# Substitutions in a nanobody against ClpS

The target is the bacterial ATP-dependent Clp protease adapter protein ClpS.

Target sequence: MPDLPDRADDAEVLSETASKLEKPKLYKVLLHNDDFTTMDFVVFILSHVFSRPEAESIAIMLQVHNEGVGVAGIYPYEIATMKADKATNLAKAREFPLLCTIEEE

Starting nanobody, numbered sequentially like the target: QVQLVESGGGLVQAGDSLRLACAASGITFRIKAYGWFRQAPGKEREYIARISISDGSTYYADSVKGRYTISRDNAKNTAYLQMNSLKPEDTANYYCAAAVRRPNSPFRGSETYWGQGTQVTVSS

None of these binders has been made or assayed; all structures and binding effects are computed predictions.

## Ala33His and Ala99Lys

The binder with Ala33His and Ala99Lys is predicted to be a far weaker hit than the starting nanobody, our first reference. Ala33 in CDR1 rests against target Asp35, and Ala99 in CDR3 against Asp35 and Phe36. The mutant has no reliable binding pose. Lysine might seem a natural partner for aspartate, but there may be too little room for these larger side chains.

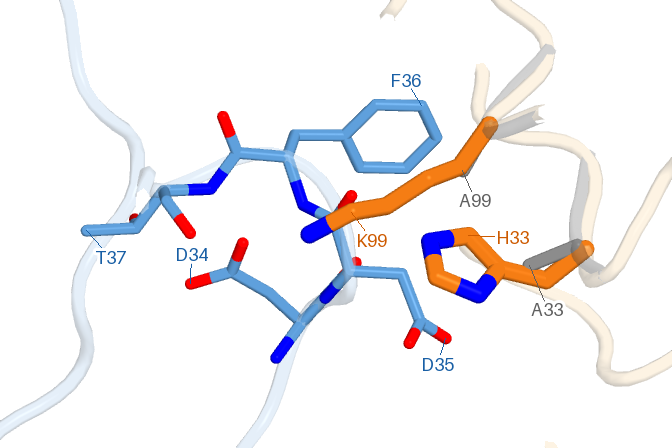
Ala33His and Ala99Lys laid onto the reference pose, with old side chains gray, new ones orange and target Asp34 to Thr37 blue. These views use one predicted model apiece and draw its polar contacts as dashes; the text goes by what most predictions agree on, which may be fewer bonds.

## Ile53Val and Arg101Ile

With Ile53Val and Arg101Ile, predicted affinity rises, and this mutant becomes the reference. Neither position 53 in CDR2 nor 101 in CDR3 holds a lasting contact with ClpS, before or after. Elsewhere, binder Lys32 settles against target Asp35, while binder Ser110 loses its hydrogen bond to that residue's backbone. These shifts do not readily explain the gain.

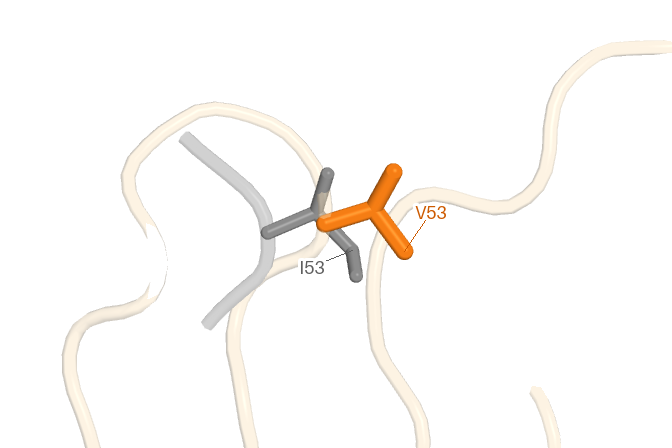
Ile53Val, with no target residue near enough to draw.

## Ala33Gly and Ala98Val

For Ala33Gly with Ala98Val, the computed binding verdict is strongly unfavorable. Ala33 lies against target Asp35, whereas Ala98 in CDR3 only grazes target Phe36. The mutant cannot be placed with confidence. Glycine may loosen CDR1, or the branched valine may disturb the base of CDR3.

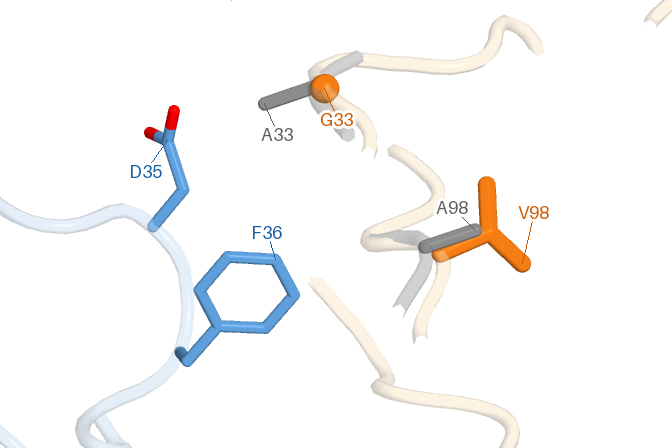
Ala33Gly and Ala98Val beside target Asp35 and Phe36.

## Pro106Gly, Phe107Tyr and Thr112Ile

Against ClpS, the form with Pro106Gly, Phe107Tyr and Thr112Ile is predicted to perform better than the reference, and all three CDR3 substitutions carry forward. Phe107 meets target Met39 and Leu62; Tyr107 spreads across Met39, Asp40, Val43, Ile58 and Met61. This mostly hydrophobic patch with an acidic member plausibly suits a ring with a polar tip.

Ile112 keeps threonine's contact with target Phe36 and adds Thr38. Position 106 has no persistent contact either way, though glycine could help the loop rearrange. In the framework, Glu44 gains a salt bridge to target Lys92, and Tyr47 a hydrogen bond to the backbone of target Asp34, while some packing on Asp34 and Asp35 is lost. No single substitution can take the credit.

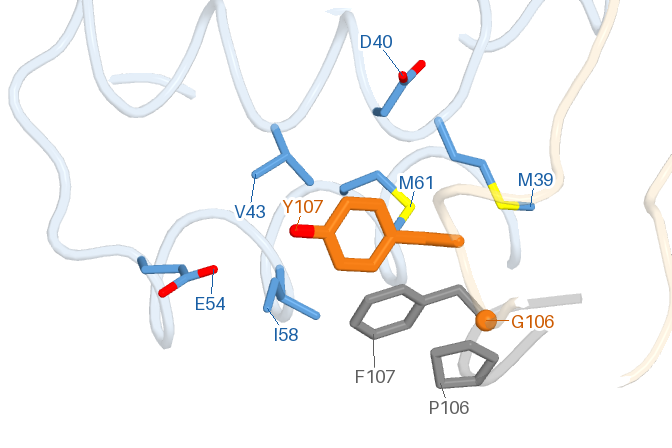
Phe107Tyr and Pro106Gly, with the old binder laid onto the new pose, near target Met39, Asp40, Val43, Ile58 and Met61.

## Asn104Asp and Ile112Asn

Calculations indicate that Asn104Asp with Ile112Asn favors complex formation, making this the new reference. Position 104 in CDR3 has no stable partner in either form. Asn112 gives up target Thr38 but still leans on Phe36 and now hydrogen-bonds to its backbone, which an isoleucine side chain cannot do. Binder Ala33 regains target Asp35, and the Glu44 salt bridge to target Lys92 disappears. The new hydrogen bond is a plausible source of the gain.

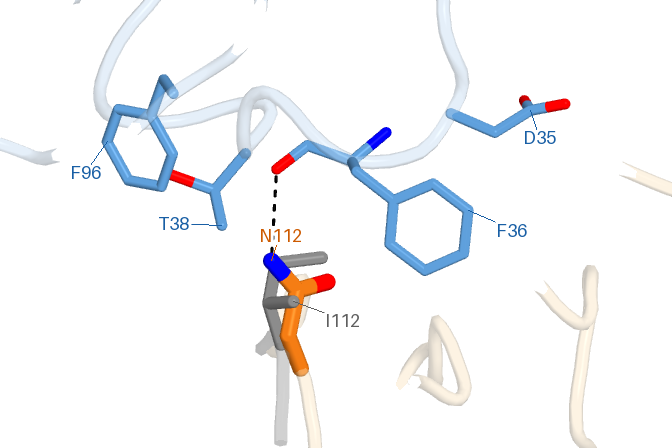
Ile112Asn among target Asp35, Phe36, Thr38 and Phe96.

## Tyr34Phe and Ser110Ala

The binder with Tyr34Phe and Ser110Ala is expected to bind far less avidly than the reference. Either ring at CDR1 position 34 merely brushes target Phe36. Ser110 in CDR3, however, now sits against target Thr38 and Met39 and hydrogen-bonds to the Met39 backbone. Alanine, lacking the hydroxyl, keeps only Thr38. Binder Lys32 also loses target His65, and new salt bridges from Glu44 and Arg108 to target Lys92 and Asp40 apparently cannot compensate.

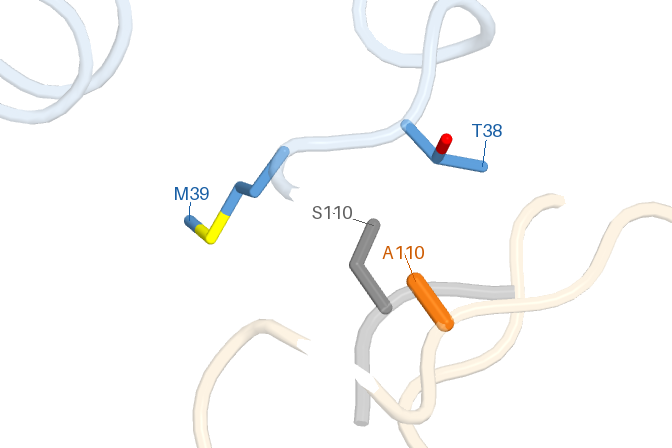
Ser110Ala beside target Thr38 and Met39.

## Tyr34Phe and Ser54Lys

Pairing Tyr34Phe with Ser54Lys gives a predicted hit comparable to the reference, which stays in place. Position 34 still just skims target Phe36, and neither serine nor lysine at CDR2 position 54 engages ClpS steadily. Since Tyr34Phe is tolerated here, Ser110Ala probably accounts for the preceding loss.

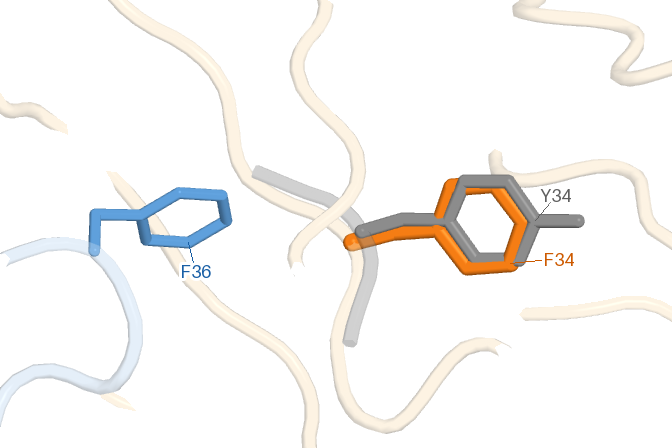
Tyr34Phe near target Phe36.

## Ser57Thr and Asn112Ile

With Ser57Thr and Asn112Ile, modelled affinity falls far below the reference. Position 57 in CDR2 makes no sustained contact before or after. Isoleucine at 112 recovers target Thr38, and binder Glu44 again pairs with target Lys92, but the hydrogen bond to the Phe36 backbone is gone. Although neither comparison isolates position 112, the swaps in both directions suggest that this bond is worth more than extra packing.

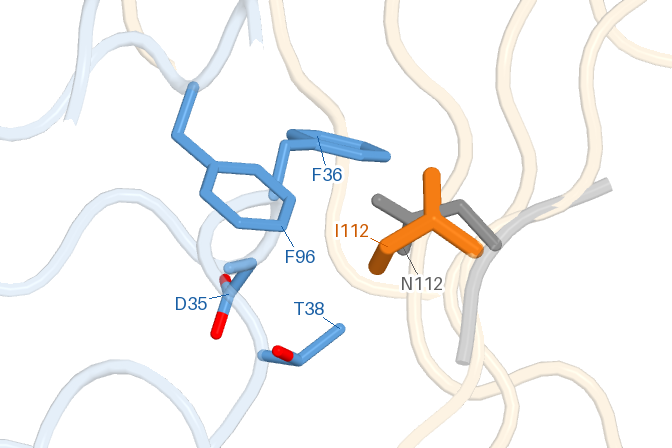
Asn112Ile with target Asp35, Phe36, Thr38 and Phe96.

## Ile101Phe, Ser110Thr and Asn112Ile

The predicted verdict on Ile101Phe, Ser110Thr and Asn112Ile together is heavily unfavorable. Position 101 loses its faint contact with target Met39. Thr110 retains a hydroxyl yet hardly reaches target Thr38 and Met39, perhaps because its methyl group spoils the approach. Ile112 touches target Phe36 without bonding to it. Both hydrogen bonds are thus lost, even as Glu44 and Arg108 gain their salt bridges to ClpS.

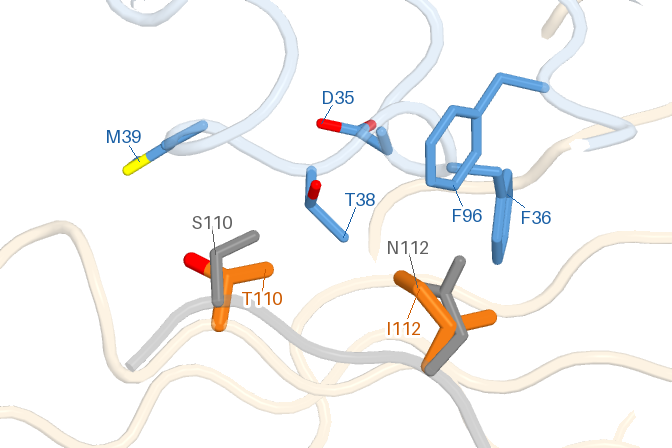
Asn112Ile and Ser110Thr near target Phe36, Thr38 and Met39.

## Lys32Tyr and Arg108Thr

The form with Lys32Tyr and Arg108Thr is computed to perform far worse than the reference. Lys32 in CDR1 lies against target Asp35 and His65 and forms a salt bridge with the aspartate; Arg108 in CDR3 only skirts target Asp40 and Glu54. No dependable pose emerges for the mutant. Removing positive charge near these acidic residues is a likely cause, with Lys32 having more contact to lose.

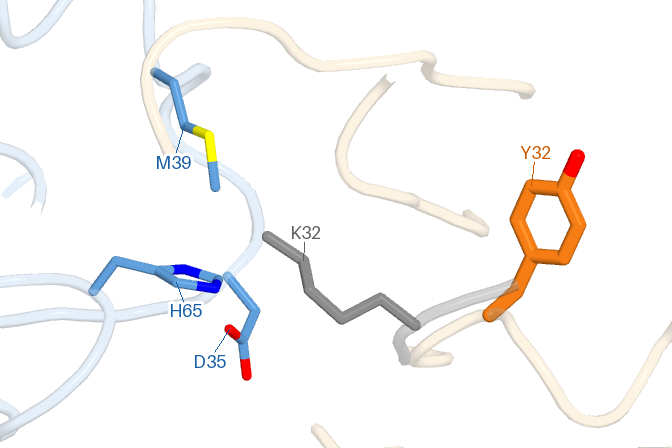
Lys32Tyr laid onto the reference pose, beside target Asp35, Met39 and His65.

## Ala99Asn and Ser110Lys

By calculation, Ala99Asn with Ser110Lys strongly disfavors complex formation. Asn99 preserves alanine's contact with target Phe36. Lys110 still touches target Met39, but loses Thr38 and the backbone hydrogen bond. The disturbance spreads: binder Lys32 loses target His65 and its salt bridge to Asp35, and binder Arg50 no longer packs against Asp35. The longer side chains may be pushing neighboring loops out of position.

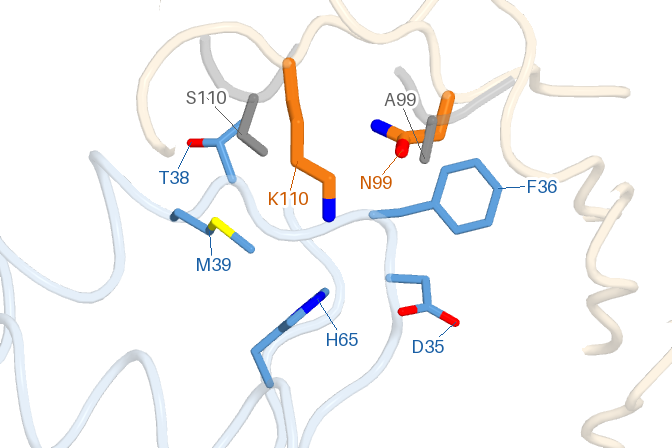
Ser110Lys and Ala99Asn among target Asp35, Phe36, Thr38, Met39 and His65.

## Ile101Val and Asn112Gln

With Ile101Val and Asn112Gln, the binder is expected to hold ClpS much less avidly than the reference does. Val101 drops a marginal contact with target Met39. Gln112 keeps the hydrogen bond to the backbone of target Phe36, but the longer side chain now rests on Phe96 instead. Binder Arg50 loses its packing on target Asp35, while Arg108 pairs with target Asp40. The hydrogen bond alone seems insufficient; asparagine's shorter reach may matter too.

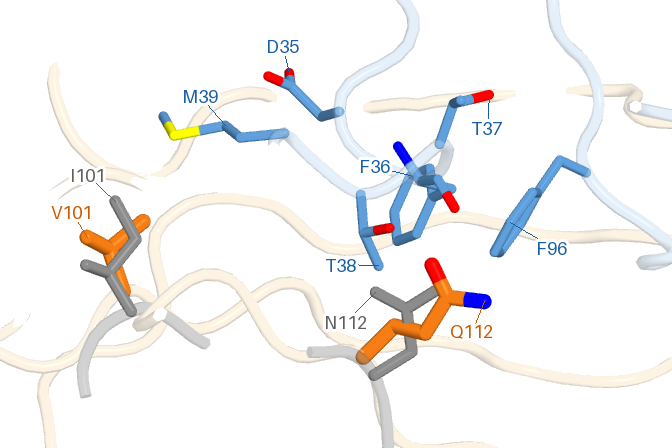
Asn112Gln and Ile101Val near target Phe36, Met39 and Phe96.

## Tyr107Phe and Ser110Pro

The binder with Tyr107Phe and Ser110Pro is predicted to be a weaker hit than the reference. Phe107 keeps most of tyrosine's patch but loses target Val43. Pro110 meets target Phe36 and Thr38, giving up serine's bond to Met39, and binder Lys32 leaves target His65. New main-chain hydrogen bonds link Phe107 to target Asp40 and Gly109 to target Met39, which may explain why the drop is milder than with the earlier Ser110 replacements.

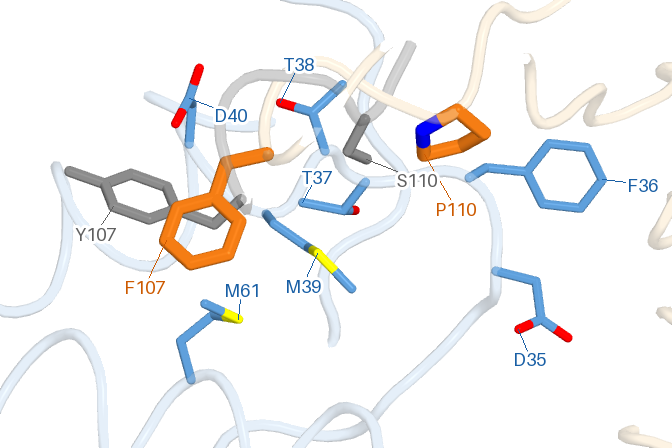
Tyr107Phe and Ser110Pro with target Phe36, Thr38, Met39, Asp40 and Met61.

## Arg50Trp and Asn112Tyr

Arg50Trp with Asn112Tyr lowers predicted affinity sharply relative to the reference. Arg50 in CDR2 lies along target Asp35 and Phe36 and pairs its charge with Asp35, while Asn112 holds the Phe36 backbone. The mutant finds no convincing pose. Bulky rings probably cannot reproduce these polar interactions and may crowd Phe36.

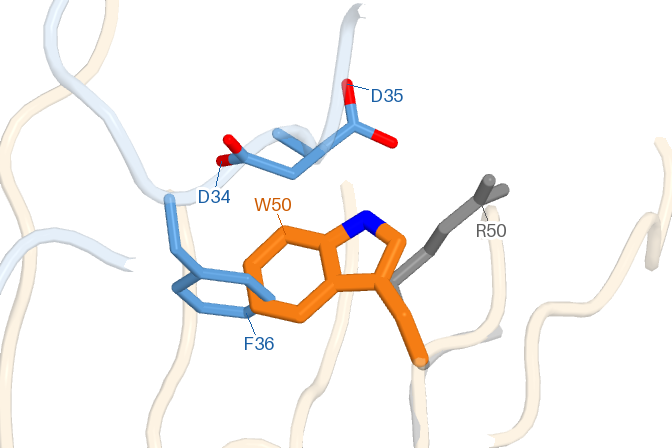
Arg50Trp laid onto the reference pose, beside target Asp34, Asp35 and Phe36.

## Gly35Ile, Tyr107Arg and Ser110Arg

For Gly35Ile, Tyr107Arg and Ser110Arg, the modelled verdict is severely unfavorable. Gly35 in CDR1 only just reaches target Phe36, Tyr107 covers the hydrophobic patch, and Ser110 bonds to target Met39. The mutant's placement is too uncertain to read new contacts. Added bulk at two small positions and a charge over a largely nonpolar surface could all contribute.

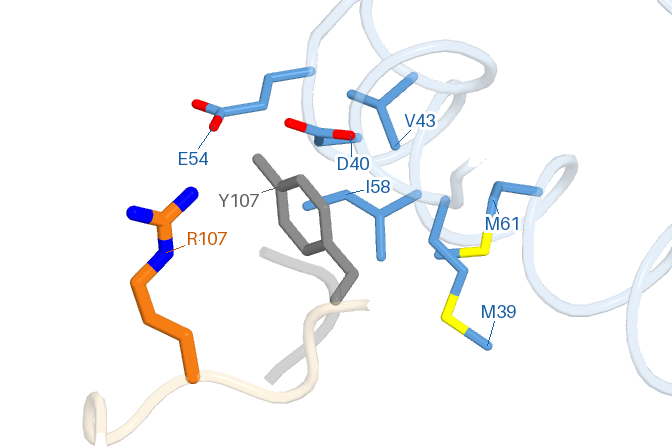
Tyr107Arg laid onto the reference pose, near target Met39, Asp40, Val43, Ile58 and Met61.

## Arg108Tyr, Ser110Val and Glu111Tyr

The form with Arg108Tyr, Ser110Val and Glu111Tyr is predicted to fare much worse than the reference. In CDR3, Arg108 has only glancing contact with target Asp40 and Glu54, as does Glu111 with target Thr38. No trustworthy complex is obtained. Valine cannot supply serine's hydroxyl to target Met39, and the two new rings may also reshape the loop.

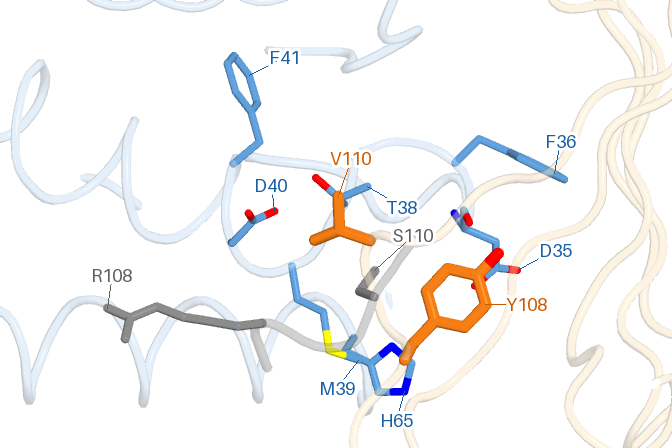
Ser110Val and Arg108Tyr laid onto the reference pose, near target Thr38, Met39, Asp40 and Phe41.

## Tyr107Glu and Ser110Arg

The calculations indicate that Tyr107Glu with Ser110Arg greatly disfavors the complex. Glu107 touches only target Met39 and His65, abandoning most of tyrosine's patch. Arg110 leaves target Thr38 and Met39 for a salt bridge with Asp35 and hydrogen bonds to the backbones of Asp35 and Thr37. These attractive-looking polar contacts apparently do not repay the loss of aromatic packing and the serine bond.

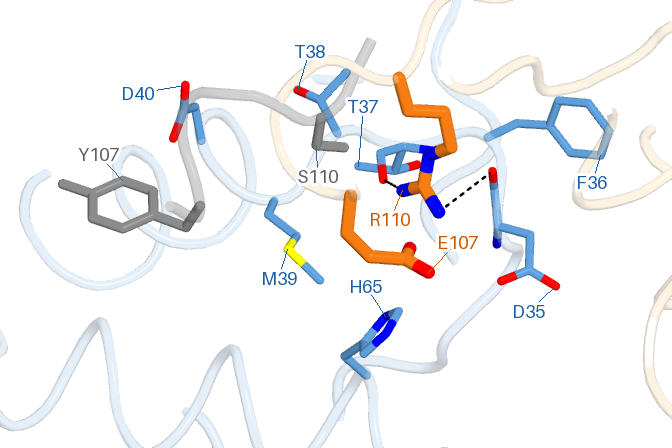
Ser110Arg and Tyr107Glu among target Asp35, Thr37, Thr38, Met39 and His65.

## Gly35Asp, Ile101Thr and Tyr107Phe

The binder with Gly35Asp, Ile101Thr and Tyr107Phe is expected to bind far less avidly than the reference. Gly35 and Ile101 lightly touch target Phe36 and Met39 respectively, while Tyr107 packs broadly. The mutant has no well-defined pose. Phenylalanine at 107 permits a pose in other designs, so a carboxylate forced beside the Phe36 ring is a reasonable, though unproven, suspect.

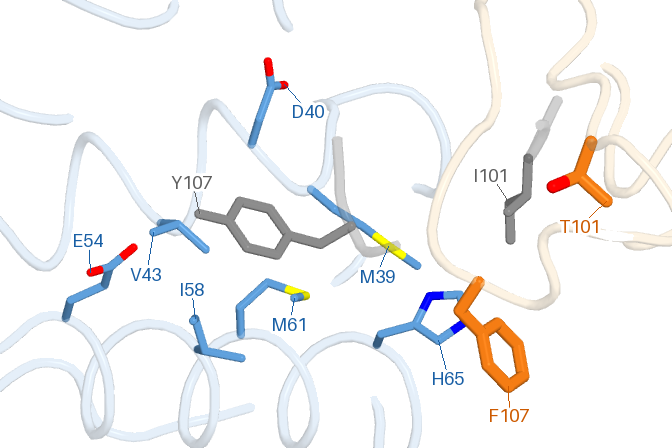
Tyr107Phe and Ile101Thr laid onto the reference pose, near target Met39, Val43, Ile58, Met61 and His65.

## The resulting nanobody

The best design is the reference established by Asn104Asp and Ile112Asn, and it is predicted to bind far better than the starting nanobody. Relative to that start, it carries Ile53Val, Arg101Ile, Asn104Asp, Pro106Gly, Phe107Tyr and Thr112Asn.

Final sequence: QVQLVESGGGLVQAGDSLRLACAASGITFRIKAYGWFRQAPGKEREYIARISVSDGSTYYADSVKGRYTISRDNAKNTAYLQMNSLKPEDTANYYCAAAVIRPDSGYRGSENYWGQGTQVTVSS

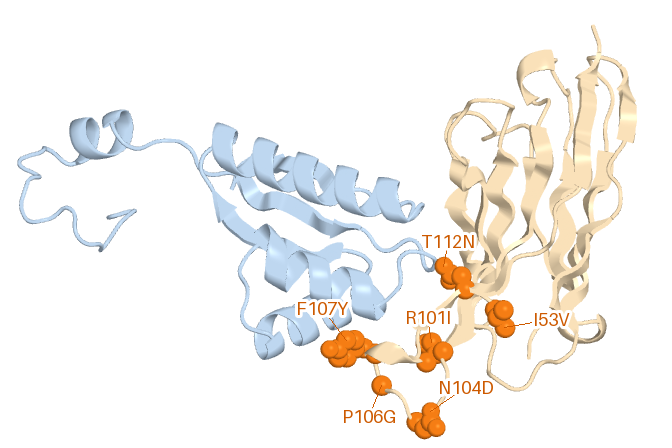
The whole final complex, with ClpS pale blue, the binder pale orange and side chains that differ from the start as orange spheres.

## What ClpS wants from a binder

The predictions favor a binder that surrounds target Phe36, here using framework Phe37 and Tyr47 together with the small Ala33, Ala97 and Ala99. Alongside, they favor positive side chains at binder positions 32 and 50 to pair with target Asp35.

In CDR3, they favor an aromatic residue at 107, tyrosine in the best design, over target Met39, Val43, Ile58 and Met61. Short polar side chains that both pack and bond to the target's backbone complete the interface: Ser110 at Met39 and Asn112 at Phe36. Every mutant replacing either is predicted to be weaker, even with similar residues, although each also carries other substitutions.

The predictions argue against added bulk around target Phe36, charge at binder position 107, and removal of the positive partners of target Asp35. They also discourage trading the central hydrogen bonds for extra salt bridges to target Lys92 or Asp40, which repeatedly appear in mutants computed to bind less well.